Target, Enhancer of rudimentary from Mucoromycotina: MSFHTILLVQPTNGANRTYSDFETIAATLDHVASLFEQKLQRENPRSGQIQYRAEDLFRFIDSYKEFVALVFDQTTQAYLPRDKEWIKDRLLAHFSQQNSAPSKHHNQSQQRQQQNNRSQSGRRW

Starting antibody Fv, numbered sequentially along each chain: VH: EVQLVQSGAEVKKPGSSVKVSCKASGYTFTYHMMHWVRQAPGQGLEWIGEIDPGNGDTKYNQKFKDRATLTVDKSTSTAYMELSSLRSEDTAVYYCARSHAPPFNNQFDVWGQGTLVTVSS VL: DIQMTQSPSSVSASVGDRVTITCKASQSIHMLLAWYQQKPGKSPKLLIYKANTLQSGVPSRFSDSGSGTDFTLTISSLQPEDFATYFCQQYFLLPYTFGGGTKVEIK

Co-folded model of the target and the binder:
Amino acid sequence: MSFHTILLVQPTNGANRTYSDFETIAATLDHVASLFEQKLQRENPRSGQIQYRAEDLFRFIDSYKEFVALVFDQTTQAYLPRDKEWIKDRLLAHFSQQNSAPSKHHNQSQQRQQQNNRSQSGRRW
Amino acid sequence: EVQLVQSGAEVKKPGSSVKVSCKASGYTFTYHMMHWVRQAPGQGLEWIGEIDPGNGDTKYNQKFKDRATLTVDKSTSTAYMELSSLRSEDTAVYYCARSHAPPFNNQFDVWGQGTLVTVSS
Amino acid sequence: DIQMTQSPSSVSASVGDRVTITCKASQSIHMLLAWYQQKPGKSPKLLIYKANTLQSGVPSRFSDSGSGTDFTLTISSLQPEDFATYFCQQYFLLPYTFGGGTKVEIK
């Protein structure tokens, strides 16, 4: 049924270890992408649309001292630890299956893109 | 249907420049990336660079950085690749190819028909 | 740069044969791998992307397995229209790079 997931992260910059929990693996992966997008937005406050590559997101994940998903397994009744490489592969699968048109991920980074086209052209499909 | 139609074959002398055009139709030009790839006769494929038609941002293969220039004309939905200081080893078929925007959908889903550029004295 | 090593460089096969082509990346590209088919005098055509996803309109006899560095394109039952050169390509890290190609010929 659900794969309740605990995301355990610790930045290299000496910040404390933190964790969050999610009802599904999919919700966990959305949050991982959101963490990176929030970082990009903080670093580019004038920008509402921030395009990035898979390598940028994966480098962000690699920059953490700890980045682990603990996924509940009904068969063993235990949380199974999944490392950075597992998370990267799941991010690829998760976001690749959702995309049929040019999209800036699910967040609102695109509203500036939509807005900067309101006078010039239809935004997208 | 999505189409990329390239300019015709060119014969050039060493030291000159070539500018190949790629006219896009059937989709919103500024919503997809444009790439340029070349293929020397009987050889494999080599990526030259990419351009985001929405803002003009470019990335180049380091091999071509000093000689290749990618541009777009949004009003005509046309991408251009200019290669300067031509040498005989630049003889190749040059392709434009489209992809979706990164991070995960950068595969080249539509290709132009190719433009043969021959460099000989 | 990520080097893509493709093997074999050519294969002779009969209609109906199972054909296997391998592609090896010099470092992990995760699943950001594409396969292209190129017939003589034509431009490349996308077959598979994300290592395991068929492009729309591509026959189900084409498949891929692998992740990370080692990838395999399989044509389960070779058809006459499958004579072509096949290229793998990584699109994880710039510059994007291609394998050297595998020419599939009729025996």
């Amino acid at each position: 049924m659900s794969f309740h997931t605990i995301l355990l992260v610790q930045p290299t910059n000496g910040a404390n270890r933190t964790y969050s929990d999610f009802e599904t693996i999919a919700a966990t992966l959305d949050h991982v992408a959101s963490l990176f997008e929030q970082k990009l937005q903080r670093e580019n406050p004038r920008s509402g649309q921030i395009q990035y590559r898979a390598e940028d997101l994966f480098r962000f994940i690699d920059s953490y001292k700890e980045f682990v998903a603990l996924v509940f397994d009904q068969t063993t009744q235990a949380y199974l630890p999944r490392d950075k490489e597992w998370i990267k592969d799941r991010l690829l699968a998760h976001f690749s299956q959702q995309n049929s048109a040019p999209s800036k991920h699910h967040n609102q980074s695109q509203q500036r893109q939509q807005q900067n086209n309101r006078s010039q052209s239809g935004r997208r499909w | 249907e999505v189409q990329l139609v390239q300019s015709g074959a060119e014969v050039k002398k060493p030291g000159s420049s070539v500018k190949v055009s790629c006219k896009a139709s059937g989709y919103t030009f500024t919503y997809h990336m444009m790439h340029w790839v070349r293929q020397a006769p009987g050889q494999g494929l080599e990526w030259i660079g990419e351009i985001d038609p929405g803002n003009g941002d470019t990335k180049y293969n380091q091999k071509f950085k000093d000689r290749a220039t990618l541009t777009v004309d949004k009003s005509t939905s046309t991408a251009y690749m200019e290669l300067s200081s031509l040498r005989s080893e630049d003889t190749a078929v040059y392709y434009c190819a489209r992809s979706h925007a990164p991070p995960f959908n950068n595969q080249f889903d539509v290709w132009g028909q190719g433009t043969l550029v021959t460099v000989s004295s | 740069d990520i080097q893509m090593t493709q093997s074999p460089s050519s294969v002779s096969a009969s209609v109906g044969d199972r054909v296997t082509i391998t592609c090896k990346a010099s470092q992990s590209i995760h699943m950001l791998l594409a396969w292209y088919q190129q017939k003589p005098g034509k431009s490349p055509k996308l077959l598979i992307y994300k290592a395991n996803t068929l492009q729309s309109g591509v026959p189900s006899r084409f498949s891929d397995s692998g992740s990370g560095t080692d990838f395999t394109l399989t044509i389960s039952s070779l058809q006459p229209e499958d004579f072509a050169t096949y290229f793998c390509q990584q699109y994880f890290l710039l510059p994007y790079t291609f394998g050297g190609g595998t020419k599939v010929e009729i025996k």

All structures and effects on binding described here were computed, not measured in an experiment.

## Design 1: light 94

Lysine went in place of light Leu94, a CDR-L3 residue that lay against target Arg53. The variant was predicted to bind far more weakly than the starting design, which remained the incumbent. The model could not place it reliably on the target. A positive charge beside the arginine was the likely problem.

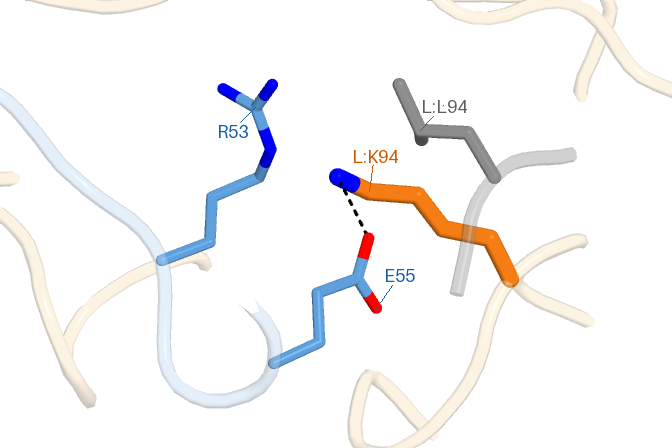
Lysine in place of light Leu94 near target Arg53 and Glu55, with the old side chain gray, the new one orange and target residues blue. Here and below, any dashes link polar atoms that lie close in one sampled model; the discussion ignores those that don't recur across predictions.

## Design 2: light 32

This design had phenylalanine in place of light Leu32, in CDR-L1, where the leucine touched target Leu92. It came out ahead in the prediction and became the incumbent. The ring kept that contact and also reached target Ala54 and Phe58, probably filling the hydrophobic patch between helices more completely. As the pose shifted, heavy Asn105 gained a hydrogen bond to the backbone of target Phe95, while heavy Phe104 left target Phe58.

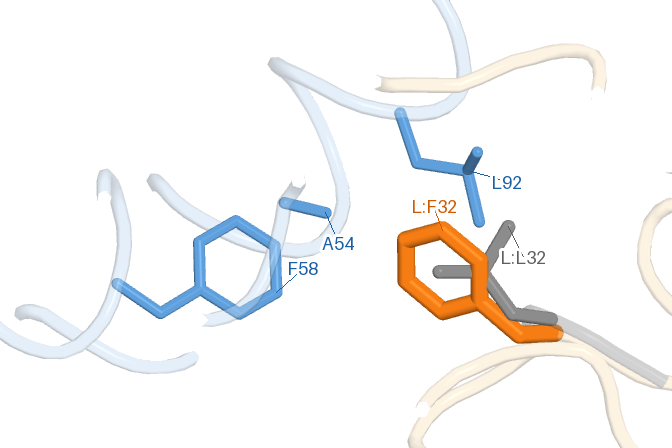
Phenylalanine in place of light Leu32, with target Ala54, Phe58 and Leu92.

## Design 3: heavy 102 and 105

CDR-H3 received lysine in place of heavy Pro102 and glutamine in place of heavy Asn105. The proline had rested on target Arg53, and the asparagine had touched target Ser96 and bonded to the backbone of target Phe95. By the model, binding was far less likely. No dependable pose emerged, so loss of the proline's rigidity, the added charge and the longer amide all remained possible causes.

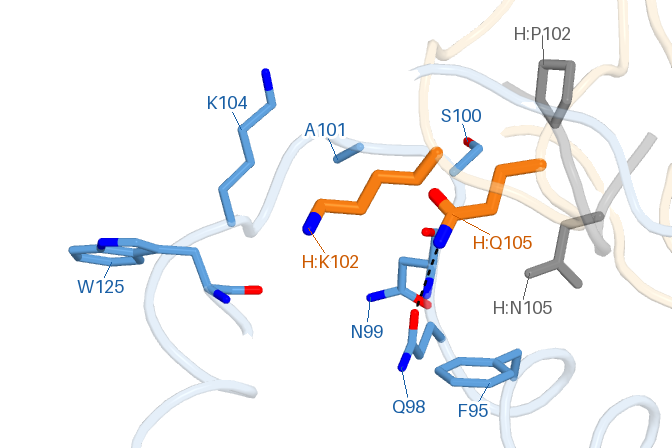
Lysine in place of heavy Pro102 and glutamine in place of heavy Asn105, with target residues including Phe95, Gln98 and Asn99.

## Design 4: heavy 31 and light 93

The mutations were serine in place of heavy Tyr31, a CDR-H1 residue by then without a lasting target contact, and isoleucine in place of light Leu93, which touched target Glu55. The design was predicted to bind more tightly, and both mutations were carried forward. Isoleucine met the same glutamate and serine found no steady partner, so the contacts did not explain the gain.

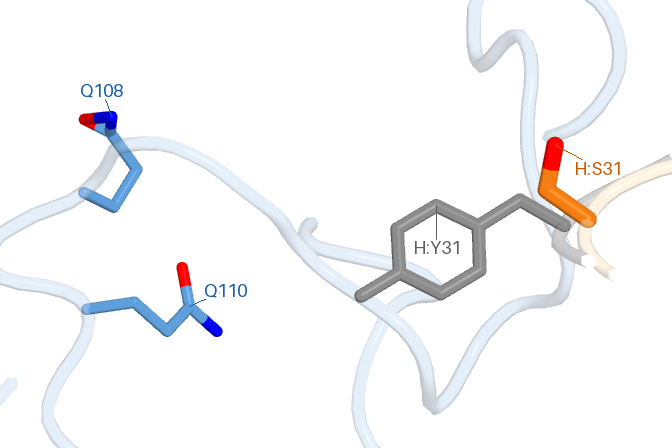
Serine in place of heavy Tyr31, with target Gln108 and Gln110.

## Design 5: heavy 101 and light 94

Leucine in place of heavy Ala101 was paired with tryptophan in place of light Leu94. The alanine had only grazed target Gln51 and Ala101, while light Leu94 lay against target Arg53. This pair came out behind the incumbent in the prediction. The new leucine brushed target Gln51 and the tryptophan kept the arginine contact, but heavy Pro103 lost target Ala54. Extra bulk at either site may have nudged CDR-H3 aside.

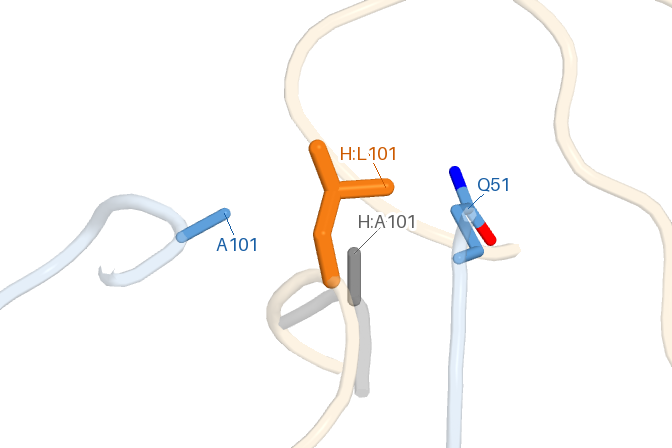
Leucine in place of heavy Ala101, with target Gln51 and Ala101.

## Design 6: heavy 102 and light 32

Glycine went in place of heavy Pro102, which touched target Gln51 and Arg53, and arginine in place of light Phe32, which covered target Ala54, Phe58 and Leu92. Predicted binding was much weaker, and the model settled on no convincing arrangement. Either mutation could have been responsible, since glycine loosens a loop and arginine is costly to bury among hydrophobic side chains.

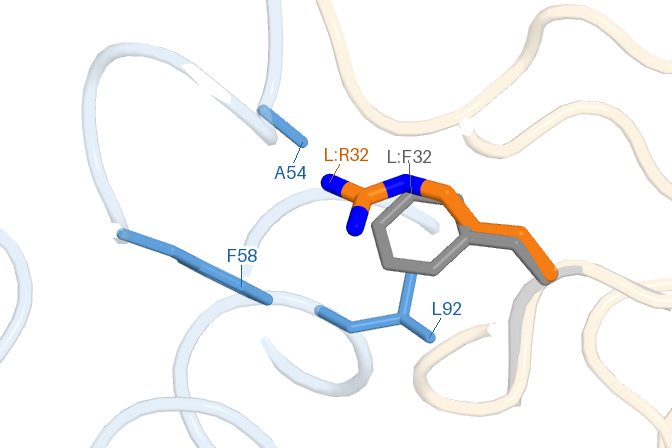
Arginine in place of light Phe32, laid onto the earlier pose, with target Ala54, Phe58 and Leu92.

## Design 7: heavy 100 and 102

This design carried glycine in place of heavy His100 and alanine in place of heavy Pro102. The histidine had leaned on target Asn99 and hydrogen-bonded to its backbone, and the proline had met target Gln51 and Arg53. The model rated the variant less likely to bind. In a shifted pose, glycine just reached target Gln51, alanine touched target Ala101, and heavy Pro103 came off target Arg53 and Ala54. A more flexible CDR-H3 plausibly held its shape less well.

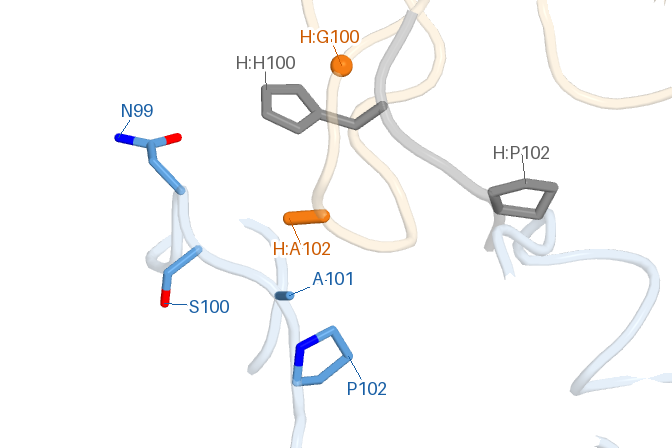
Glycine in place of heavy His100 and alanine in place of heavy Pro102, with the old binder laid onto the new pose near target Asn99 and Ala101.

## Design 8: glutamines at heavy 100 and 105

Glutamine stood in place of both heavy His100 and heavy Asn105, which had hydrogen-bonded to the target backbone at Asn99 and Phe95, respectively. The result was predicted to bind more weakly. Neither glutamine held a stable contact, the pose moved, and heavy Pro103 lost target Ala54. Glutamine can donate hydrogen bonds, so its reach or geometry was probably a poor match at one or both sites.

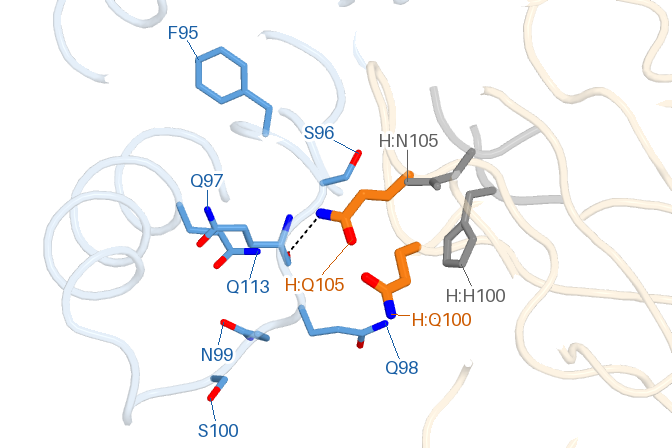
Glutamine in place of heavy His100 and heavy Asn105, with target residues including Phe95, Ser96 and Asn99.

## Design 9: leucine and tyrosine at heavy 100 and 105

The same two partners of the target backbone changed again, with leucine in place of heavy His100 and tyrosine in place of heavy Asn105. In the prediction this design fell far behind the incumbent, and its position on the target was uncertain. Leucine's side chain cannot hydrogen-bond, and tyrosine may have been too large for the asparagine's site.

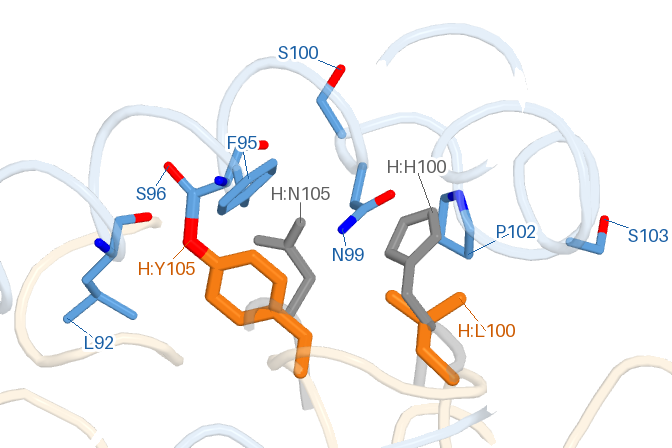
Leucine in place of heavy His100 and tyrosine in place of heavy Asn105, with target residues including Phe95, Ser96 and Asn99.

## Design 10: heavy 105 and light 50

Aspartate in place of heavy Asn105 came with serine in place of light Lys50, in CDR-L2. The asparagine had engaged target Phe95 and Ser96, and the lysine had touched target Leu92 and hydrogen-bonded to target Ser96. Predicted to bind more tightly, this design became the incumbent.

Aspartate lay against target Ser96 and Gln97, hydrogen-bonding to the first and to the backbone of the second, while the new serine kept the lysine's contacts. The pose shifted, bringing heavy Phe104 onto target Leu57, and light Met31 and Ser67 up to target Asp89. Short polar side chains may have allowed a closer fit, though neither mutation could be credited alone.

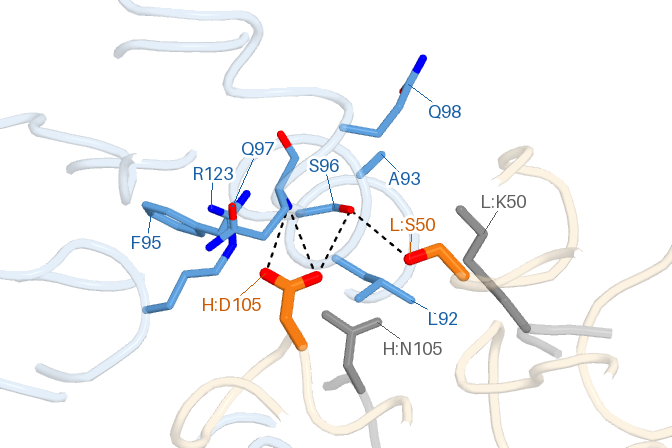
Aspartate in place of heavy Asn105 and serine in place of light Lys50, with target residues including Leu92, Ser96 and Gln97.

## Design 11: light 93

Leucine in place of light Ile93 restored the starting residue where isoleucine had touched target Glu55. Predicted binding was essentially unchanged, and the incumbent kept isoleucine. Leucine made the same contact. The isomers seemed interchangeable, which suggested that heavy Ser31 had mattered more in design 4, although the background had since changed.

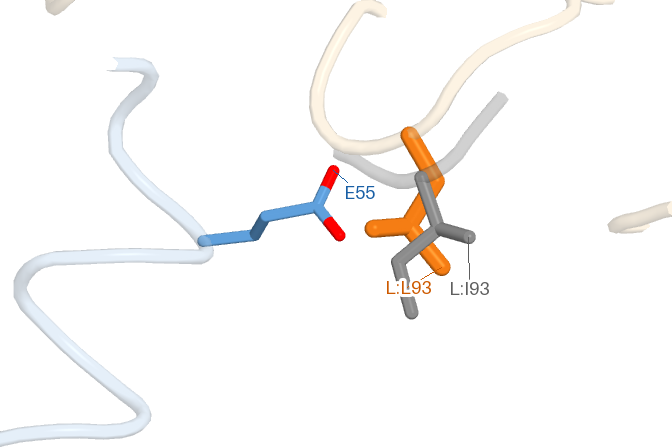
Leucine in place of light Ile93, with target Glu55.

## Design 12: heavy 105 and light 92

Tryptophan went in place of heavy Asp105, the hydrogen-bond partner of target Ser96 and Gln97, and methionine in place of light Phe92, which lay across target Ala54, Glu55 and Phe58. The design was far less likely to bind, by the model, and yielded no trustworthy pose. As in design 9, a large ring at heavy 105 may have crowded a polar site, but losing the flat phenylalanine could also have contributed.

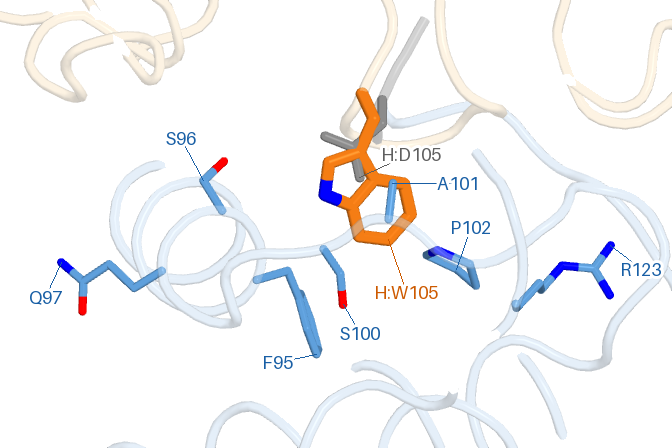
Tryptophan in place of heavy Asp105, with target residues including Phe95, Ser96 and Gln97.

## Design 13: alanine at heavy 102

The only mutation was alanine in place of heavy Pro102, which sat against target Gln51 and Arg53. It came out far behind in the prediction. Alanine had no persistent contact, heavy Pro103 lost target Ala54, and hydrogen bonds disappeared from heavy Asp105 to target Ser96 and from light His30 to target Glu85. The proline therefore appeared to position the loop as well as touch the target.

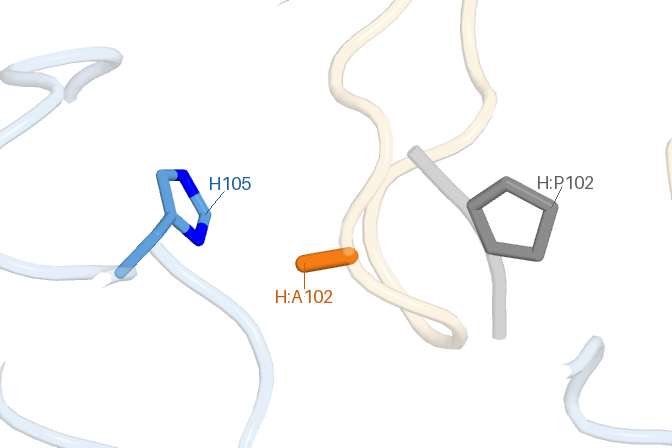
Alanine in place of heavy Pro102, with the old binder laid onto the new pose and target His105 shown.

## Design 14: heavy 102 and light 49

Leucine in place of heavy Pro102 was combined with tryptophan in place of light Tyr49. The proline had contacted target Gln51 and Arg53, whereas the framework tyrosine only skimmed target Ser96 and Gln97. The model predicted much weaker binding. In an altered pose, leucine met target Gln97 and His105, tryptophan met target Gln98, and light Ser50 and Ser67 lost their hydrogen bonds to the target. Hydrophobic bulk apparently could not substitute for proline, though the tryptophan's share was unknown.

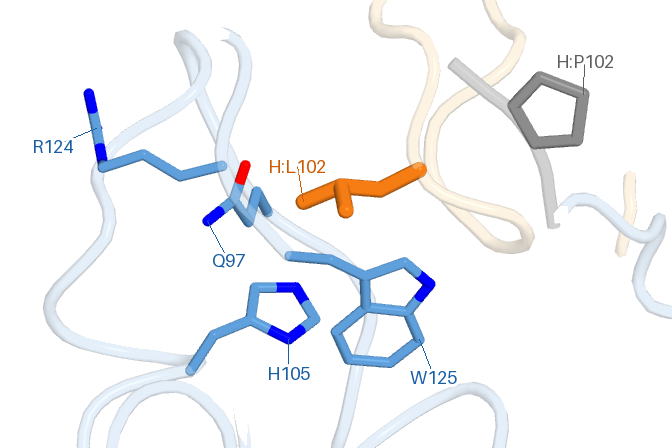
Leucine in place of heavy Pro102, with the old binder laid onto the new pose near target Gln97 and His105.

## Design 15: tyrosine at heavy 102

Tyrosine alone went in place of heavy Pro102, the neighbor of target Gln51 and Arg53. This variant was predicted to bind far more weakly than the incumbent. The ring lay on target Ala101, Pro102 and Ser103 instead, heavy Pro103 left target Ala54, and light Met31 and Ser67 left target Asp89. With small and large replacements both behind, proline's backbone constraint seemed more important than size.

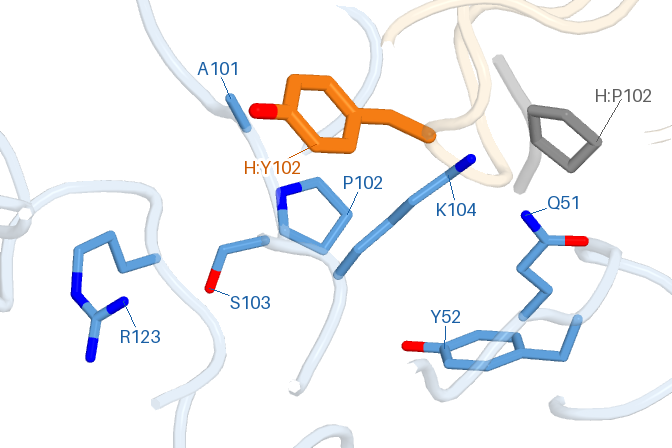
Tyrosine in place of heavy Pro102, with target residues including Gln51, Ala101, Pro102 and Ser103.

## Design 16: heavy 50 and light 49

This design had valine in place of heavy Glu50, whose side chain formed a salt bridge from CDR-H2 to target Arg53, and phenylalanine in place of light Tyr49, which lightly touched target Ser96 and Gln97. It came out far behind in the prediction. Valine touched target Trp125, phenylalanine had no steady partner, and heavy Pro102 lost target Arg53 as the pose shifted. Removing the salt bridge was the likelier cause, although it was not tested separately.

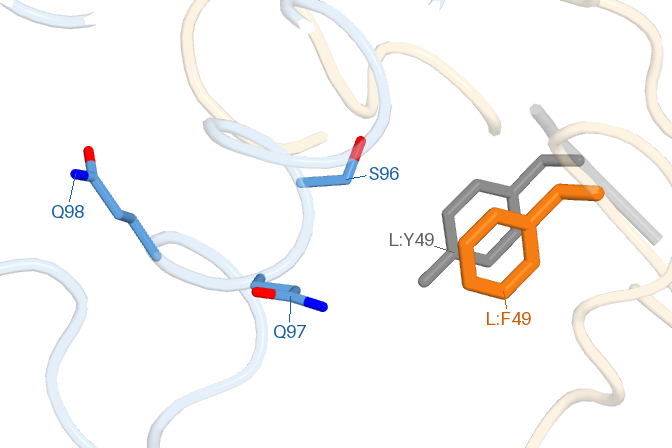
Phenylalanine in place of light Tyr49, with target Ser96, Gln97 and Gln98.

## What the predictions favored

Design 10 ranked best overall, with a confidently modelled interface, and was predicted to bind far more tightly than the start. It carried the mutations to heavy Ser31 and Asp105 and to light Phe32, Ser50 and Ile93.

Its sequence: VH: EVQLVQSGAEVKKPGSSVKVSCKASGYTFTSHMMHWVRQAPGQGLEWIGEIDPGNGDTKYNQKFKDRATLTVDKSTSTAYMELSSLRSEDTAVYYCARSHAPPFDNQFDVWGQGTLVTVSS VL: DIQMTQSPSSVSASVGDRVTITCKASQSIHMFLAWYQQKPGKSPKLLIYSANTLQSGVPSRFSDSGSGTDFTLTISSLQPEDFATYFCQQYFILPYTFGGGTKVEIK

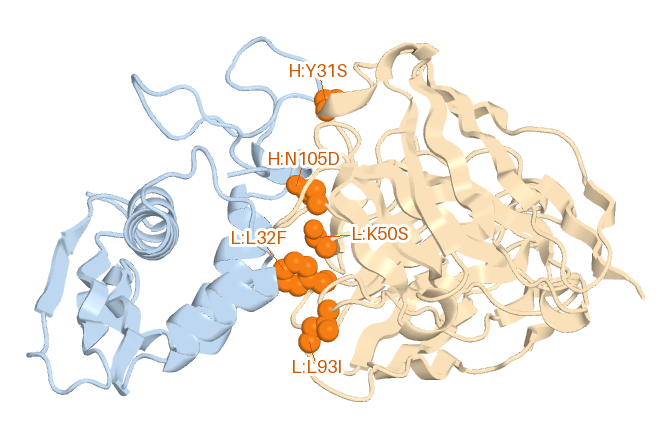
The whole final complex, with the target pale blue, the binder pale orange and side chains that differ from the start as orange spheres.

The predictions favored hydrophobic cover over the target's helical patch of Ala54, Leu57, Phe58, Leu92 and Phe95. Light Phe32, light Phe92 and heavy Phe104 supplied it, although only at light 32 was the ring's benefit isolated. Around target Arg53, the preferred designs kept an acid at heavy 50, leucine at light 94 and a hydrogen-bonding tyrosine at light 96, with heavy Pro102 and Pro103 against the same target loop. Near target Ser96, the model favored short polar side chains, with heavy Asp105 and light Ser50 as a pair. Light 93 accepted leucine or isoleucine.

By these predictions, the clearest things to avoid were replacing heavy Pro102 and putting lysine at light 94. Paired mutations also argued, less directly, against large rings at heavy 105, arginine at light 32, and giving up heavy His100 or the salt bridge from heavy Glu50.